Interviewer: The target is a transposase IS204/IS1001/IS1096/IS1165 zinc-finger domain-containing protein from Cyanobacteriota.

Target sequence: MQPLLTKLLNLPGVEVEDYYDLGDQLILDVEAQTDRATCPRCHQDSHHVHQNHPYLVRDLSISDRTVLLRVNRRQFKCLTFGKPFSEPLNFVGKRRKHTDRFCKAMVQQLIHSDAHNVAMNNGLTDEEVASIVKYIAKKT

Starting nanobody, numbered sequentially: QVQLVESGGGLVQPRGSLRLSCAASGFTSDNALMSWYRQAPGKEREMVSTIFRGGDYENYSDSVKGRFTISRDNAKNTVYLHMNSLKPEDTAVYYCNAFDKKSTPWGQGTQVTVSS

Designer: All structures and binding effects discussed here are computed predictions, not measurements.

Interviewer: The first variant pairs Y57->F in the binder's CDR2 with K101->G in CDR3. What do the original residues touch?

Designer: Y57 hydrogen-bonds to target Q25 and rests against L56 and L68, while the backbone of K101 bonds to target Y20. The variant scores far below the starting design, our baseline, and no reliable binding pose emerges. Phenylalanine lacks the hydroxyl and glycine may loosen the loop, but either swap could be responsible.

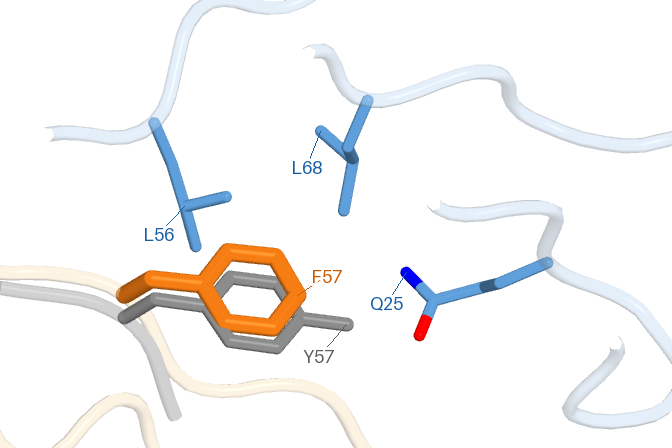
Y57->F beside target Q25, L56 and L68, with the old side chain gray, the new one orange and target residues blue. Dashes in these pictures mark polar contacts in a single prediction; the discussion ignores those that don't recur across predictions.

Interviewer: What about N31->D in CDR1 with T50->L in CDR2?

Designer: N31 lies against target P54 and makes a backbone hydrogen bond to R70. T50 only grazes target L22. Predicted affinity falls sharply, and the binder's placement becomes uncertain. The new charge or the bulkier leucine might fit poorly, and this pair cannot separate them.

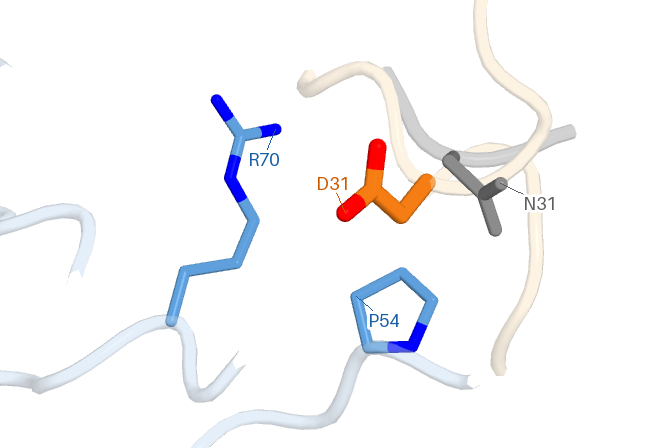
N31->D near target P54 and R70, with the variant laid onto the earlier pose.

Interviewer: And K102->R, in CDR3?

Designer: K102 just brushes target Y20. The variant scores level with the baseline, which stays. The arginine finds no lasting partner, though binder Y57 picks up packing against target Q25. Exchanging one long, positive side chain for another seems to matter little here.

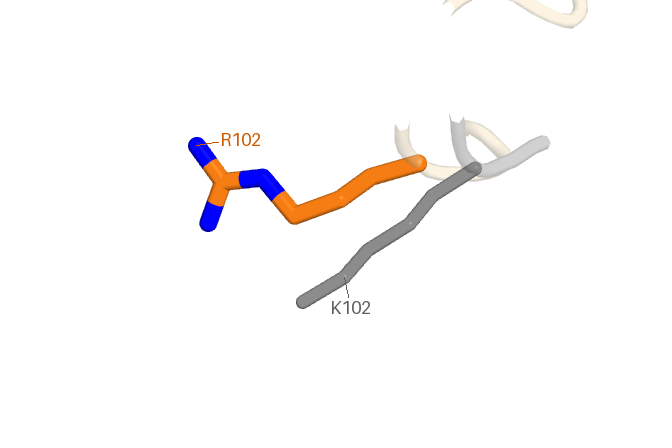
K102->R, with the old binder laid onto the new pose.

Interviewer: What happens with F99->V, also in CDR3?

Designer: F99 packs against target Y20 and L22, and its backbone bonds to R70. Predicted affinity rises sharply, making this the new baseline. Valine keeps those contacts and adds target I27. The pose shifts too: binder L33 reaches target L56, framework Y37 hydrogen-bonds to target Q25, and framework M47 makes a backbone bond with target D24. A compact hydrophobic side chain probably lets the binder settle in a way the large ring prevents.

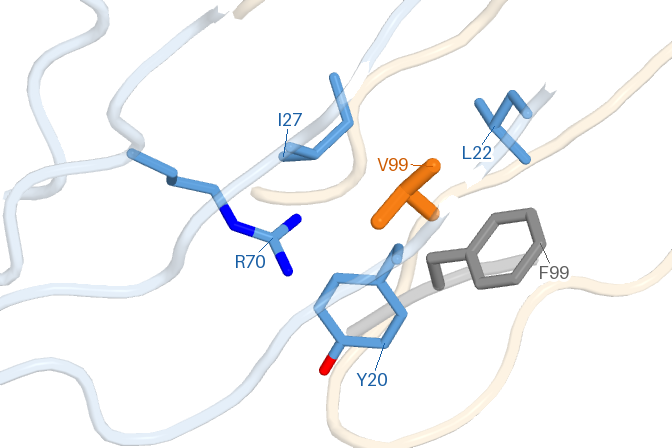
F99->V among target Y20, L22, I27 and R70.

Interviewer: Further along that loop, how does T104->W fare?

Designer: T104 sits against target Y20. With tryptophan, the design scores far below the baseline and has no dependable pose. Two aromatic rings can stack well, but there may be too little room for one this large.

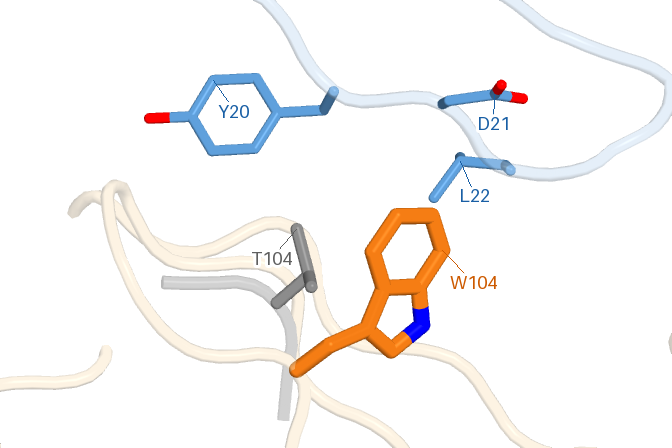
T104->W beside target Y20, D21 and L22.

Interviewer: Back in CDR2, what does Y57->D do?

Designer: In this baseline Y57 covers target L56 and L68. Predicted affinity falls steeply. The aspartate is modelled with different partners, forming a salt bridge to target R58 and a hydrogen bond to H98. Meanwhile binder L33 loses target L56, binder F52 loses target P54, and binder D100 loses its backbone bond to target Y20. A short, charged side chain is a poor cover for two leucines, and the new polar contacts apparently do not compensate.

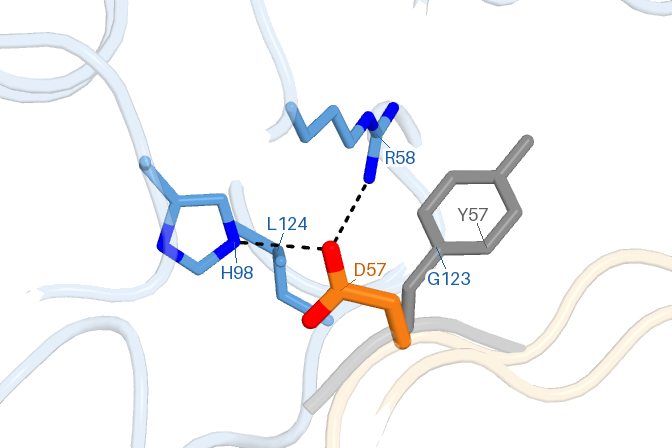
Y57->D with target R58, H98, G123 and L124, the old binder laid onto the new pose.

Interviewer: Next is T50->S together with D100->E in CDR3.

Designer: T50 now hydrogen-bonds to target Q25, and the backbone of D100 bonds to target Y20 and R70. This variant scores above the baseline, so both swaps carry forward. Serine keeps the Q25 bond, while E100 shows only the one to R70. Binder S35 and M47 gain contacts with target Q25, and binder Y37 bonds to the backbone of target L22. Binder L33 gives up target L56, and F52 gives up target R70. The richer network around Q25 may explain the gain, though neither swap can claim it alone.

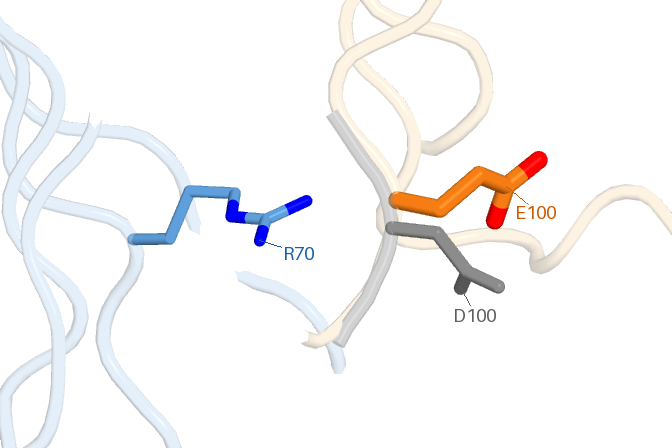
D100->E next to target R70.

Interviewer: What about A32->S, in CDR1?

Designer: A32 makes only glancing contact with target R70. Predicted affinity falls a long way. Serine touches R70 just as lightly, so the contacts do not explain the result.

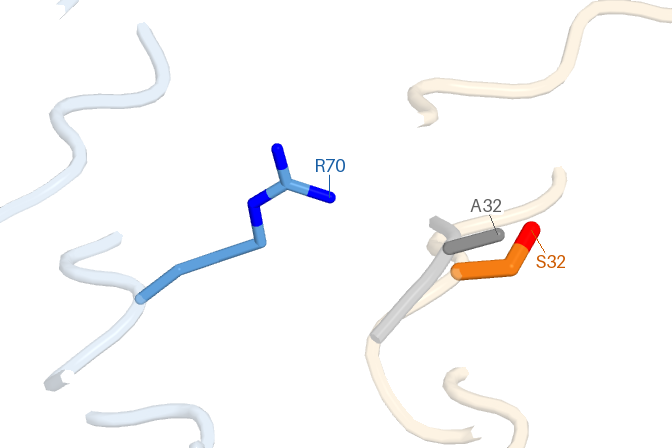
A32->S near target R70.

Interviewer: And A32->S combined with F52->W and R53->I in CDR2?

Designer: Again A32 grazes R70. F52 lies across target P54, Y55 and L56, and R53 has no stable partner at this stage. Predicted affinity rises, and all three swaps join the baseline. Tryptophan covers the same three residues, S32 stays marginal, and I53 makes no steady contact. Binder N97 gains packing against target L22. The broader ring may cover its patch more fully, but that is an inference from a triple swap. Notice that a serine that is costly alone can be part of a favorable combination.

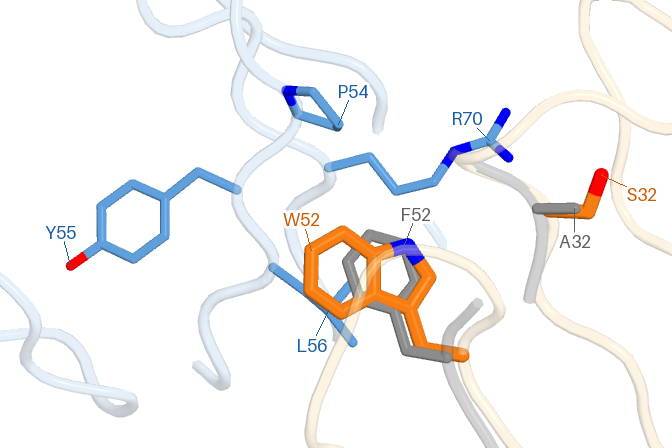
F52->W and A32->S with target P54, Y55, L56 and R70.

Interviewer: On that baseline, what comes of Y57->D plus T104->W?

Designer: Y57 still covers target L56 and L68, and T104 now touches both Y20 and L22 on the target. The pair scores far below the baseline, without a trustworthy pose. Each swap is costly by itself on an earlier baseline, and together they probably disturb two separate hydrophobic contacts.

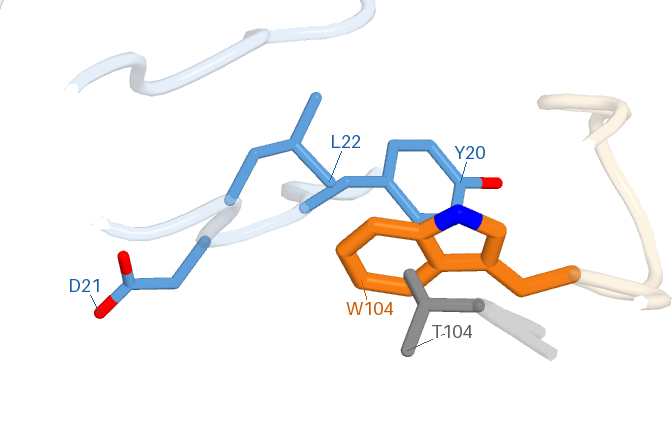
T104->W near target Y20, D21 and L22.

Interviewer: Suppose we take S32->A and W52->F, leaving I53 in place?

Designer: S32 skims target R70, and W52 spans P54, Y55 and L56. Predicted affinity falls. Alanine still skims R70, while phenylalanine keeps Y55 and L56 but trades P54 for R70. Binder L33 also loses target L68. This fits the idea that tryptophan covers the patch better, although position 32 changes with it.

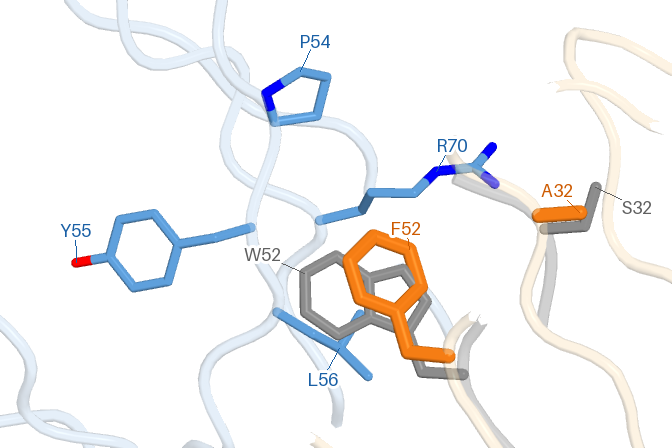
W52->F and S32->A with target P54, Y55, L56 and R70.

Interviewer: How does D30->E in CDR1 compare?

Designer: D30 is only just in reach of target P54. The variant scores below the baseline. Glutamate carries the same charge on a longer chain and holds no steady contact. Losing so faint a touch says little about why the prediction drops.

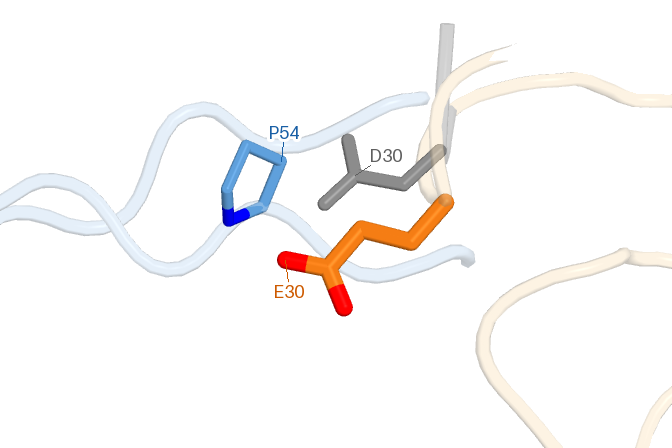
D30->E near target P54.

Interviewer: Staying in that loop, L33->F?

Designer: L33 nestles against target I27 and L68. Here predicted affinity falls. The ring touches more residues, target Y20, L22, I27 and R70, but it leaves L68 and the pose shifts. Binder N31 and W52 gain packing on target R70, and binder Y57 on target L22. In exchange, N31 loses target P54, binder S35 loses its bond to target Q25, and binder Y37 its bond to the L22 backbone. The extra bulk seems to push the binder out of a better arrangement.

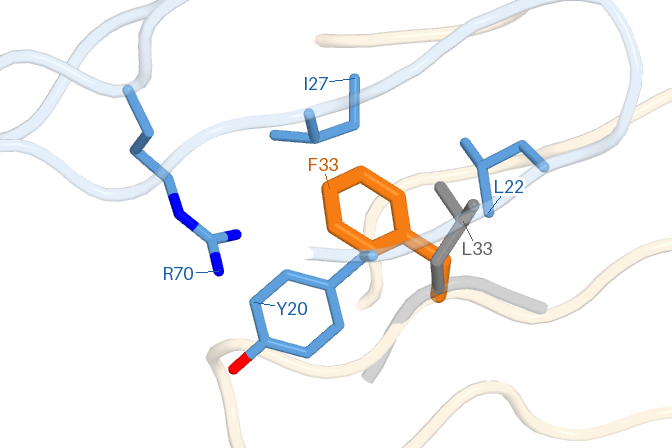
L33->F among target Y20, L22, I27 and R70, with the old binder laid onto the new pose.

Interviewer: What if W52->F is paired with V99->F?

Designer: W52 rests on target P54, Y55 and L56. V99 packs against target Y20, L22 and I27, with its backbone bonded to R70. The result scores far below the baseline, and the complex has no convincing pose. That agrees with the earlier preference for valine at 99, though the smaller ring at 52 may contribute.

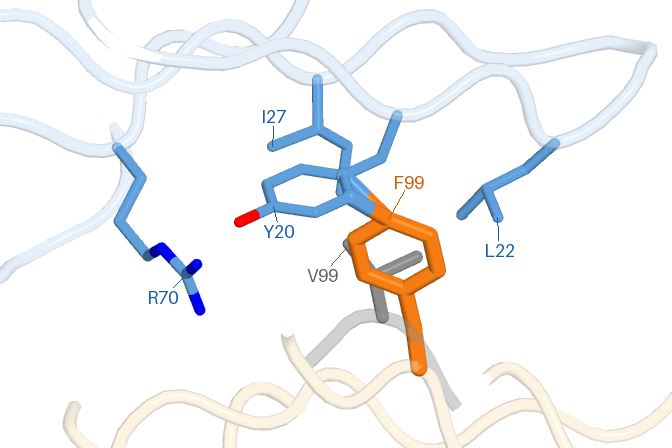
V99->F with target Y20, L22, I27 and R70.

Interviewer: Then N31->D with T104->Y?

Designer: N31 touches target P54 and bonds through its backbone to R70, while T104 meets target Y20 and L22. Predicted affinity falls heavily, even though both new residues keep those contacts. Binder W52 gains target R70 but loses Y55, and binder L33 loses target L68. An aromatic at 104 may crowd the interface, as suspected for tryptophan, but D31 could share the cost.

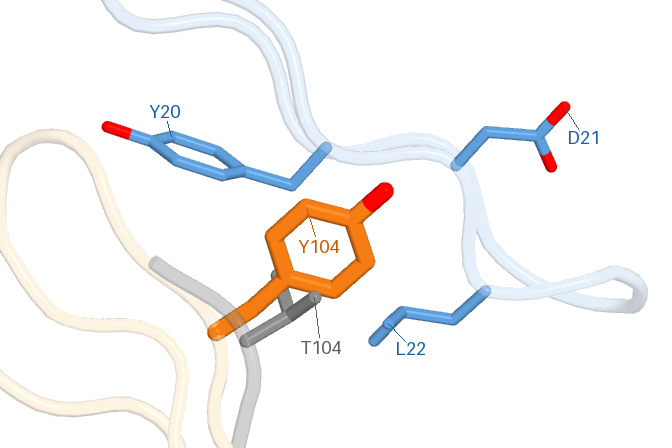
T104->Y beside target Y20, D21 and L22.

Interviewer: What does S50->T do by itself?

Designer: S50 hydrogen-bonds to target Q25. Predicted affinity is essentially unchanged, and the baseline keeps serine. Threonine makes the same bond, and binder L33 adds contacts with target L56 and R70. Either small hydroxyl side chain appears to serve. That hints that E100 matters more in the earlier pairing, although the surrounding sequence differs now.

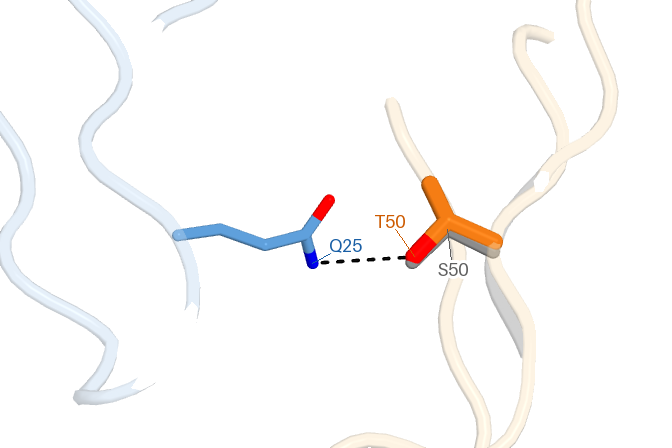
S50->T beside target Q25.

Interviewer: And Y57->V?

Designer: The tyrosine lies over target L56 and L68. With valine the design scores far below the baseline. The pose shifts, leaving V57 in faint contact with target G123, T125 and E128. Binder N31 and V99 find target L56, and binder Y37 packs against target L22. However, N31 loses target P54 and R70, and binder L33 loses target I27. Being hydrophobic is apparently not enough at 57, where valine probably lacks the ring's reach.

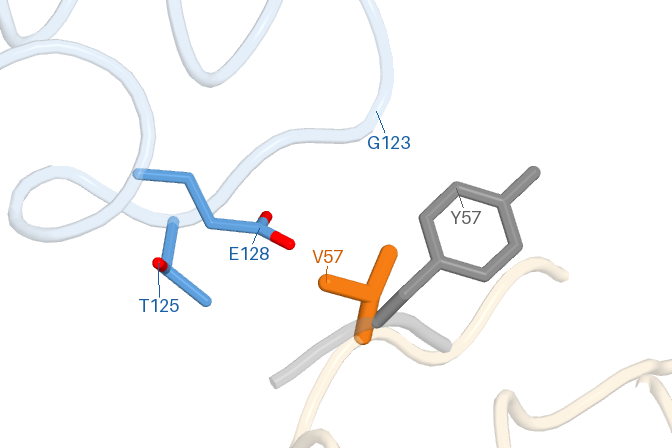
Y57->V with target G123, T125 and E128, the old binder laid onto the new pose.

Interviewer: How about three CDR2 swaps at once, S50->E, Y57->W and N59->T?

Designer: S50 bonds to target Q25, Y57 covers target L56 and L68, and N59 lightly touches target T66. Predicted affinity falls far, and no binding pose is well supported. Glutamate might disrupt the network around Q25, or tryptophan might overfill the tyrosine's place, but the three effects cannot be untangled.

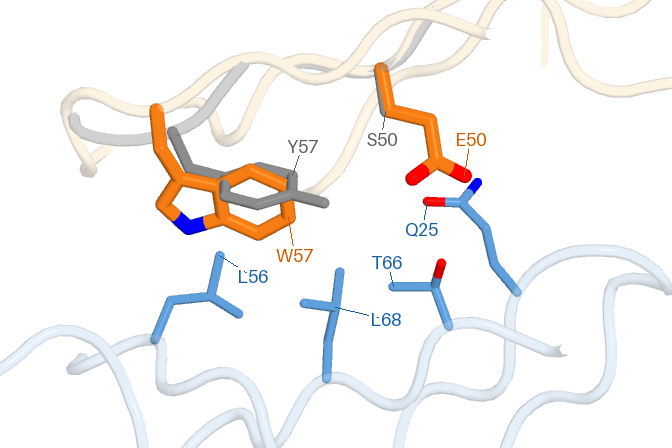
Y57->W and S50->E with target Q25, L56, T66 and L68, the variant laid onto the earlier pose.

Interviewer: Which design comes out best overall?

Designer: The standing baseline, carrying A32->S, T50->S, F52->W, R53->I, F99->V and D100->E. It scores far above the start, and its interface is predicted with confidence.

Final sequence: QVQLVESGGGLVQPRGSLRLSCAASGFTSDNSLMSWYRQAPGKEREMVSSIWIGGDYENYSDSVKGRFTISRDNAKNTVYLHMNSLKPEDTAVYYCNAVEKKSTPWGQGTQVTVSS

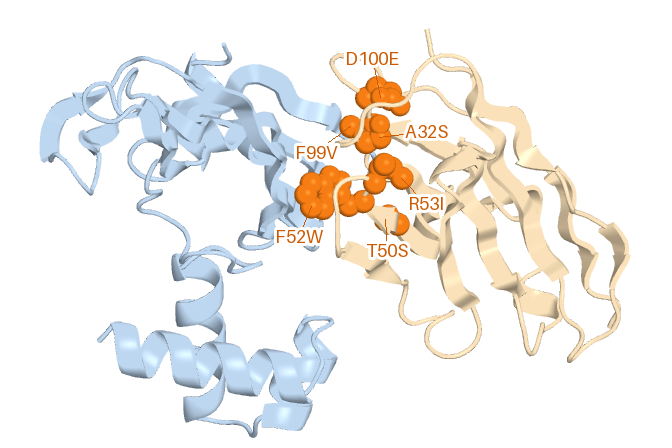
The whole final complex, with the target pale blue, the binder pale orange and side chains that differ from the start as orange spheres.

Interviewer: So what does this target want from a binder?

Designer: The predictions favor closely fitted hydrophobic cover over its strands. On the binder, that means a compact valine at 99 against target Y20, L22 and I27, leucine at 33 against target I27 and L68, and a modest threonine at 104 beside target Y20 and L22. Aromatics suit two other positions: tyrosine at 57 over target L56 and L68, and probably tryptophan at 52 over target P54, Y55 and L56.

Polar contacts complete the modelled interface. Target Q25 takes hydrogen bonds from binder S35, Y37 and a serine or threonine at 50. Target R70 bonds to the backbones of binder N31, V99 and E100, and target Y20 to those of E100 and K102. Binder D56 forms a salt bridge with target K97, and binder K102 with target D18, though neither bridge is shown to be essential.

The predictions argue against aromatic bulk at binder positions 33, 99 and 104, and against small or charged replacements for Y57, even when such swaps bring new contacts.